Tuning a minibinder against an acyl carrier protein

The target is an acyl carrier protein from the Microgenomates group: MDYFDQLRKLISEQFSIPEDSIEEDSLLDEDLSITDLDLEDLITQIQKKFDILIPAEEIPSFKKVSDIVAFLYNHAEGQQQS

The starting design is a helical minibinder of 79 residues: ESEAIRELREFVREVRRVAEEAVKEPSPEAIKELKELIQDMRRFLRVLKEIYPDSPAVKELVEMAKDIWELKVEAKANQ

A model of the two together, with the target as the first chain:
Amino acid sequence: MDYFDQLRKLISEQFSIPEDSIEEDSLLDEDLSITDLDLEDLITQIQKKFDILIPAEEIPSFKKVSDIVAFLYNHAEGQQQS
Amino acid sequence: ESEAIRELREFVREVRRVAEEAVKEPSPEAIKELKELIQDMRRFLRVLKEIYPDSPAVKELVEMAKDIWELKVEAKANQ
Repeated sequence: MDYFDQLRKLISEQFSIPEDSIEEDSLLDEDLSITDLDLEDLITQIQKKFDILIPAEEIPSFKKVSDIVAFLYNHAEGQQQS
Repeated sequence: ESEAIRELREFVREVRRVAEEAVKEPSPEAIKELKELIQDMRRFLRVLKEIYPDSPAVKELVEMAKDIWELKVEAKANQ
């Protein structure tokens, strides 16, 4: 399962959003209503699920689901050998 | 069933009613109110999923929350 599929399932389960309504270009705030505390909670679950650290300064750059997917590819794959 | 589940069910039904009104008469204020209610509903539901992970009632509420989210999408599209 690729990172997008895993993230989509995580978001769906955490926020009770249908999986098929979550796209890579979905805006976290405008499309999914994920802001403030919800975003912090999502980041916590991502760190737990993928066993990574997401620096706080990276969080403002997460506007779309694809932004998080790109971060995962660059940091989870680059920090851990396959 | 626990009183918390009954209270959330009543709240979910209220949020659905607000969502249906927003689909019928969309406005920026209605959609903002609905967004905030959905966020509150999601947080409450997440707590109950932690406490009652296998509850059929909680699983039903999750499905209702997904239906409400789709109504929000529809209301925003009608705006």

The binder's second and third helices face a site rich in acidic residues. One part, target residues S12 to S21, includes a loop carrying S16, I17 and P18. The other runs from D29 through S33 and T35 to the helix bearing D38 and D41. All structures and binding effects described here are computed, not measured. Each mutant is made from, and compared with, the best design so far, called the parent sequence.

The first mutant changes K to F at position 66, on helix 3, and predicted affinity rises. The lysine rests against target S16 and P18, while the phenylalanine also reaches I17. An aromatic ring probably suits this partly nonpolar loop better than a charged side chain does. Binder K72 also gains a hydrogen bond to the backbone of target D31. This mutant becomes the parent sequence.

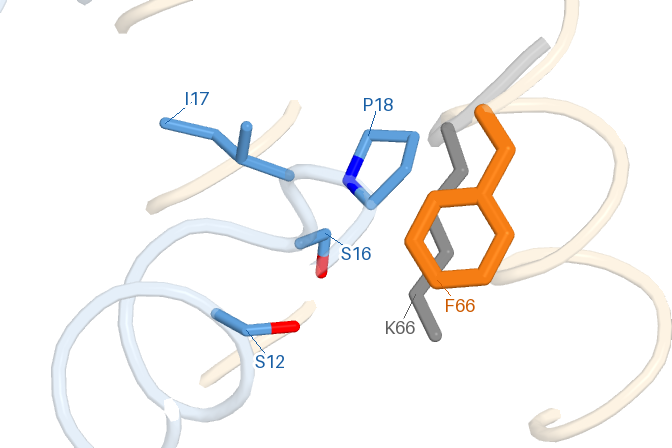
K to F at position 66 beside target S16, I17 and P18, with the old side chain gray, the new one orange and target residues blue. Here and below, any dashes link polar atoms that lie close in one sampled model; the text goes by what most predictions agree on, which may be fewer bonds.

Next come R to N at position 42, R to Y at position 43 and L to F at position 45, all on helix 2. The predicted effect is strongly negative, and no reliable complex emerges. In the parent sequence, R42 lies against target F15 and S33 and hydrogen bonds to the L32 and S33 backbone, and both arginines form salt bridges with D38. Binder L45 only grazes target S16. Removing the arginines from an acidic surface is a plausible cause, though the mutations cannot be separated.

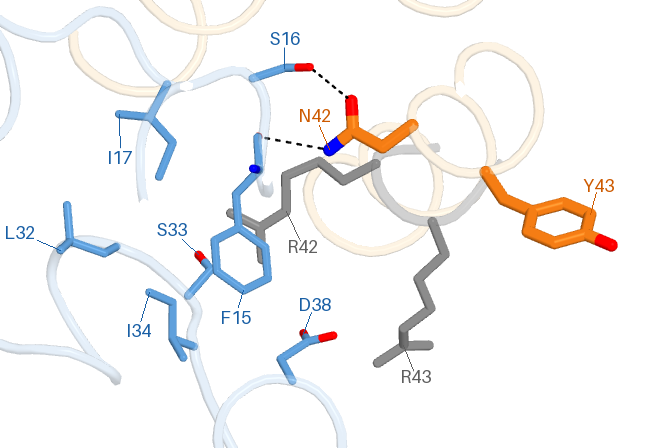
R to N at position 42 and R to Y at position 43, near target F15, L32, S33 and D38.

Combining K to L at position 49, A to S at position 65 and F to V at position 66 is predicted to be highly damaging. The mutant has no dependable placement on the target. Leucine cannot make K49's hydrogen bond to the backbone of target E13, and valine may be too short to cover the loop. Binder A65 has only marginal contact with target S16. Individual contributions are unknown.

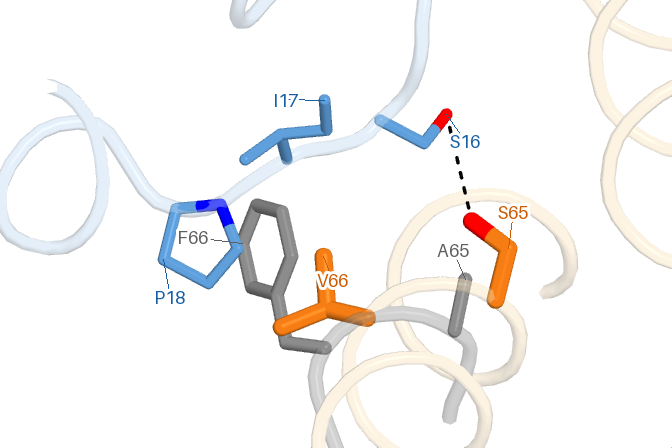
F to V at position 66 and A to S at position 65, beside target S16, I17 and P18.

With K to H at position 35, W to L at position 69 and K to W at position 76, predicted affinity falls sharply. The binding geometry is left uncertain. In the parent sequence, K35 forms a salt bridge with target D29, W69 spans I17, P18, D31 and L32, and K76 hydrogen bonds to the E30 backbone. Losing positive charge and a broad ring together may be too much.

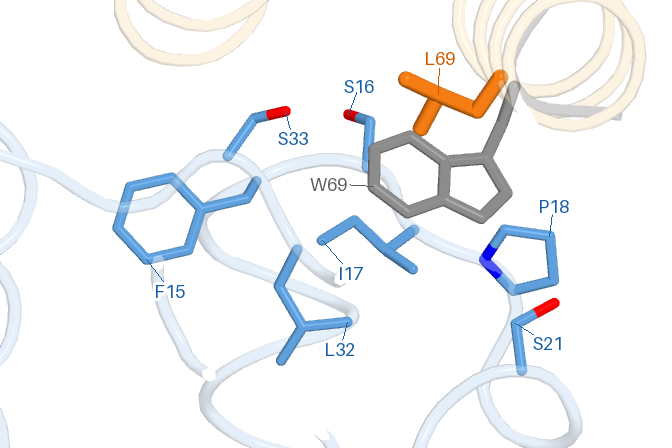
W to L at position 69, overlaid on the parent's pose, near target I17, P18 and L32.

A single mutation, F to L at position 66, is disfavored by the calculation. Leucine touches the same target residues, S16, I17 and P18, so the contacts alone do not explain this. The larger, flatter ring may cover them more fully.

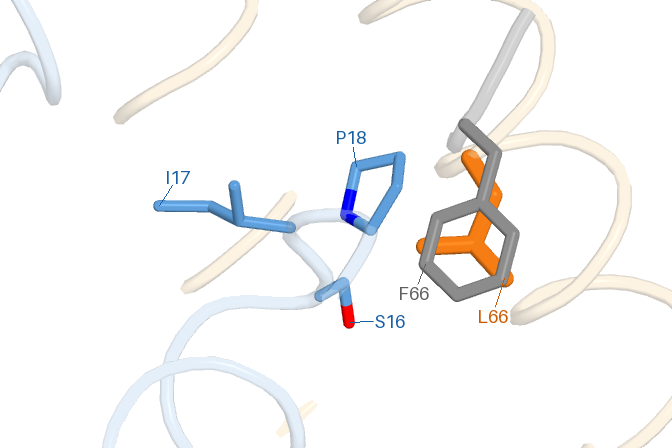
F to L at position 66, against target S16, I17 and P18.

Changing R to K at position 43 is predicted to be deleterious. Arginine forms a salt bridge with target D38, whereas lysine finds no lasting partner, and new contacts from binder R42 to target F15 and I17 do not compensate. The charge is unchanged, so arginine's reach and forked tip probably matter.

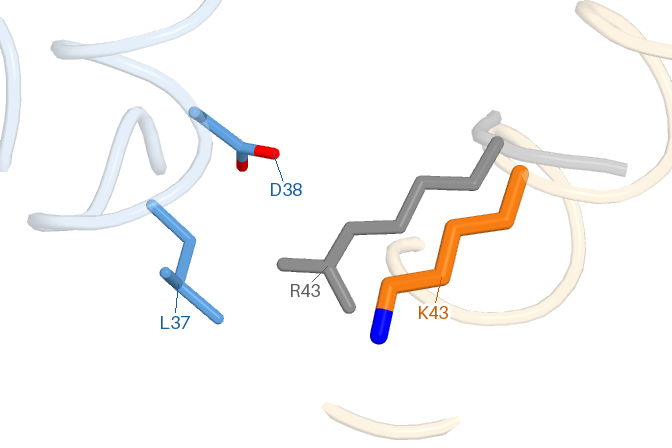
R to K at position 43, near target L37 and D38.

For E to Y at position 70, on helix 3, the predicted effect is positive. The glutamate only brushes target P18 and S21. Tyrosine sits against P18 and hydrogen bonds to D20. Aromatic rings stack well on proline, and removing a negative charge near an aspartate may also help. The parent sequence now carries F66 and Y70.

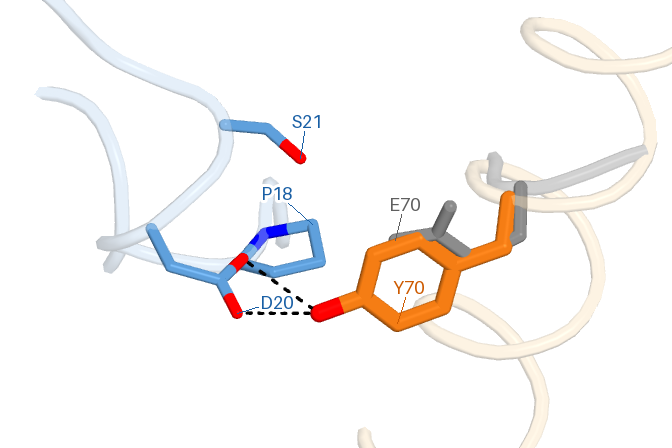
E to Y at position 70, beside target P18, D20 and S21.

In this background, F to L at position 66 is tested again, and predicted affinity falls. Leucine keeps the loop contacts, but binder K72 loses its hydrogen bond to the backbone of target D31. The repeat suggests that being hydrophobic is not enough at position 66.

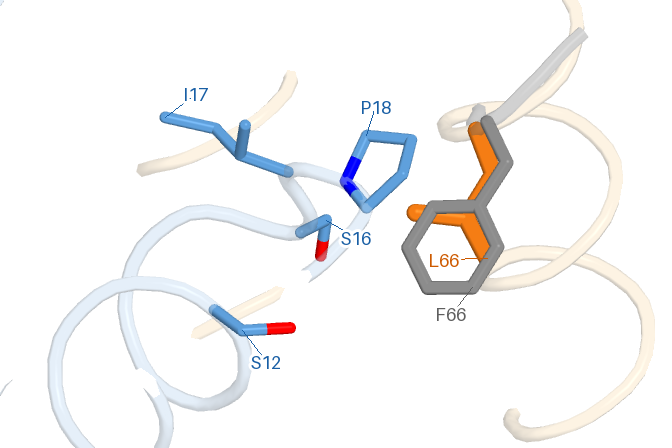
F to L at position 66, with target S12, S16, I17 and P18.

The mutant with Q to L at position 39, R to K at position 43 and L to H at position 45 is predicted to be damaging. Leucine cannot replace Q39's hydrogen bonds to target T35 and the S33 backbone, K43 again misses D38, and H45 remains peripheral. Binder R46 picks up D38, but K35 lets go of D29 and S33, and R42 no longer rests on S33. The polar network seems to loosen, although only the mutation at 43 has been tested alone.

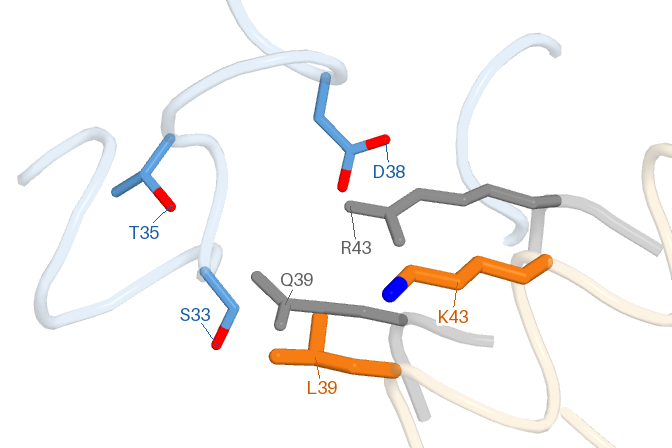
Q to L at position 39 and R to K at position 43, near target S33, T35 and D38.

Together, R to E at position 42, R to L at position 46 and K to R at position 76 are strongly disfavored by the calculation. The binder is modelled in a different position, with E42 on target P55, L46 on L53 and P55, and R76 on L37 and E40. The original salt bridges, from R42 to target D38 and R46 to D41, are gone, as is R46's contact with Q14. A glutamate at 42 would likely be repelled by the original site.

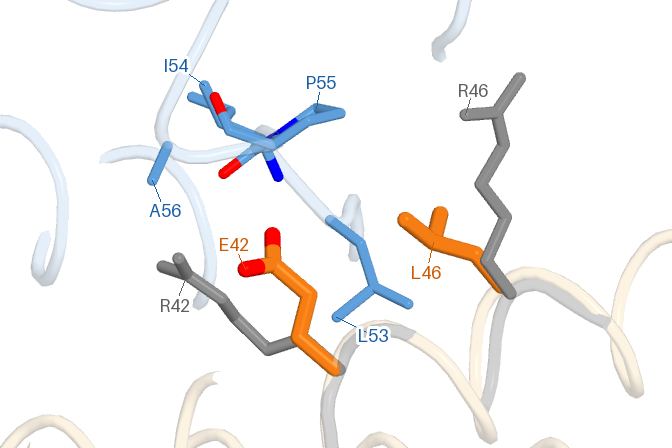
R to E at position 42 and R to L at position 46, with the parent overlaid on the mutant's pose, near target L53 and P55.

Making R to E at position 17, F to M at position 66 and W to H at position 69 is predicted to be advantageous. Binder position 17, on helix 1, has no persistent target contact either way. Flexible M66 keeps target S16, I17 and P18, while the smaller H69 keeps I17 and P18 but gives up D31 and L32. Binder R42 trades its contacts with S33 and D38 for I17 and the F15 backbone. These shifts do not clearly explain the gain, and no single mutation can be credited. All three join the parent sequence.

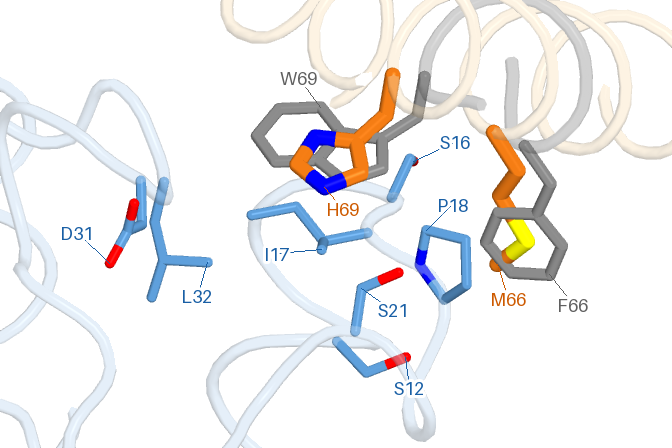
W to H at position 69 and F to M at position 66, near target S16, I17, P18, D31 and L32.

Reversing a charge, K to E at position 35, is predicted to be neutral. The salt bridge with target D29 disappears, but E35 stays against S33 and hydrogen bonds to it, and binder R42 regains the S33 backbone. These bonds may offset the loss. The parent sequence stays as it is.

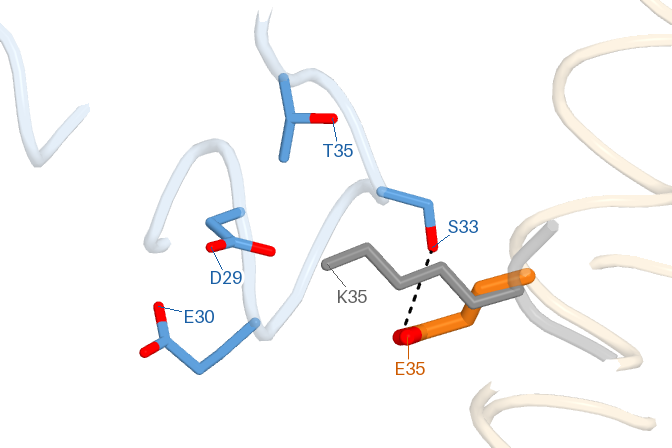
K to E at position 35, near target D29 and S33.

With K to R at position 35, predicted affinity barely moves. Arginine retains the contacts with target D29 and S33 and adds a hydrogen bond to the D29 backbone. Since either charge is accommodated, this salt bridge probably contributes little, and K35 stays.

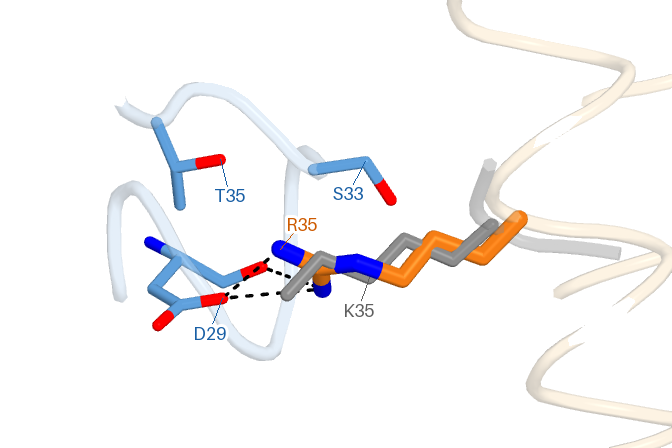
K to R at position 35, beside target D29, S33 and T35.

The mutation K to H at position 49 is predicted to be tolerated, with no real change. Histidine drops the hydrogen bond to the backbone of target E13 and makes no stable substitute, suggesting that this bond is dispensable. The parent sequence keeps K49.

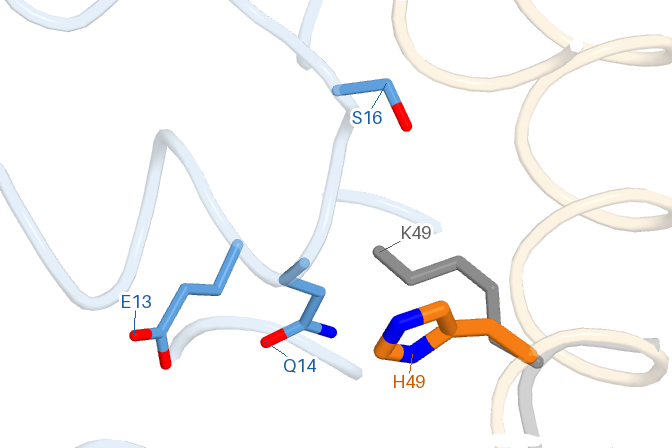
K to H at position 49, near target E13, Q14 and S16.

For R to S at position 42, M to H at position 66 and K to L at position 72, the predicted effect is negative. Serine still touches target F15 but loses I17 and the hydrogen bonds to the F15 and L32 backbone. Leucine cannot make K72's bonds to S33 and the D31 backbone, while H66 preserves the loop contacts. New links from binder K49 to target S16 and binder K76 to target D31 do not compensate. The lost hydrogen bonds are a likely, though unisolated, cause.

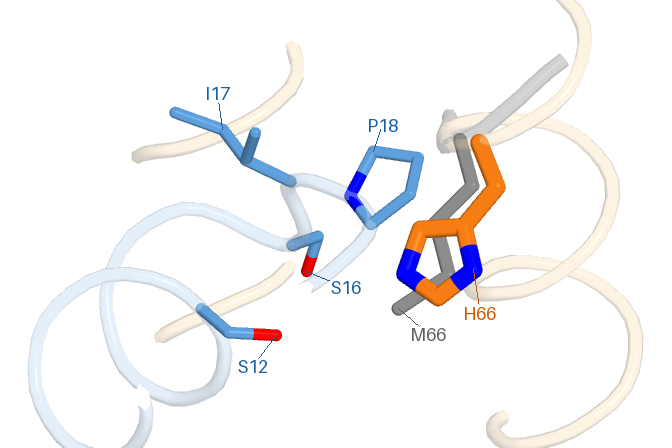
M to H at position 66, against target S16, I17 and P18.

Predicted affinity falls with R to D at position 46, V to R at position 62 and Y to L at position 70. Aspartate puts a negative charge beside target D41, formerly a salt bridge partner, and L70 keeps P18 but loses D20. Binder R42 also loses target I17, and K72 the D31 backbone. R62, replacing a valine that only skims S16, gains a hydrogen bond to the target's S12 backbone. Repulsion and lost bonds probably outweigh such gains.

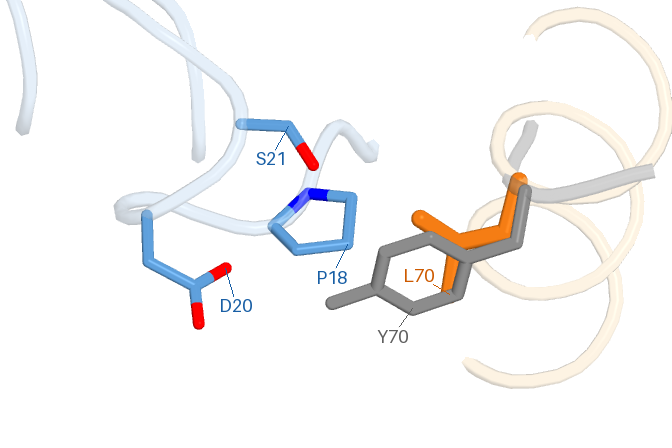
Y to L at position 70, beside target P18, D20 and S21.

The best design overall carries E17, M66, H69 and Y70. Its interface is modelled with confidence, and its predicted binding is far better than that of the starting design.

Its sequence is: ESEAIRELREFVREVREVAEEAVKEPSPEAIKELKELIQDMRRFLRVLKEIYPDSPAVKELVEMAMDIHYLKVEAKANQ

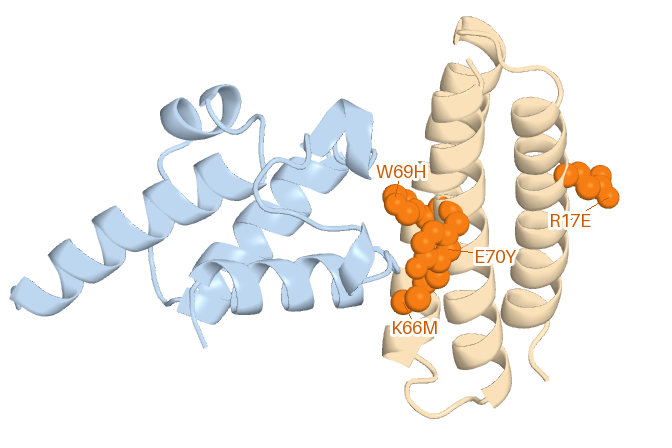
The final complex, with the target pale blue, the binder pale orange and side chains that differ from the start as orange spheres.

The predictions favor a binder that covers the target's S16 to P18 loop and surrounds it with polar contacts. At binder position 66, phenylalanine is preferred to lysine or leucine, and methionine works in combination with H69 and E17. Position 70 favors tyrosine, which offers a ring to target P18 and a hydroxyl to D20.

On helix 2, the calculations favor arginine at 43 for target D38, where even lysine falls short. They also support keeping R42 and K72 for backbone hydrogen bonds, R46 for target D41, Q39 for S33 and T35, and K76 for the E30 backbone, although these were only changed in groups. Positions 35 and 49 appear more forgiving. The changes they discourage are leucine at 66, acidic residues at 42 or 46, and removing several positive side chains from the interface at once.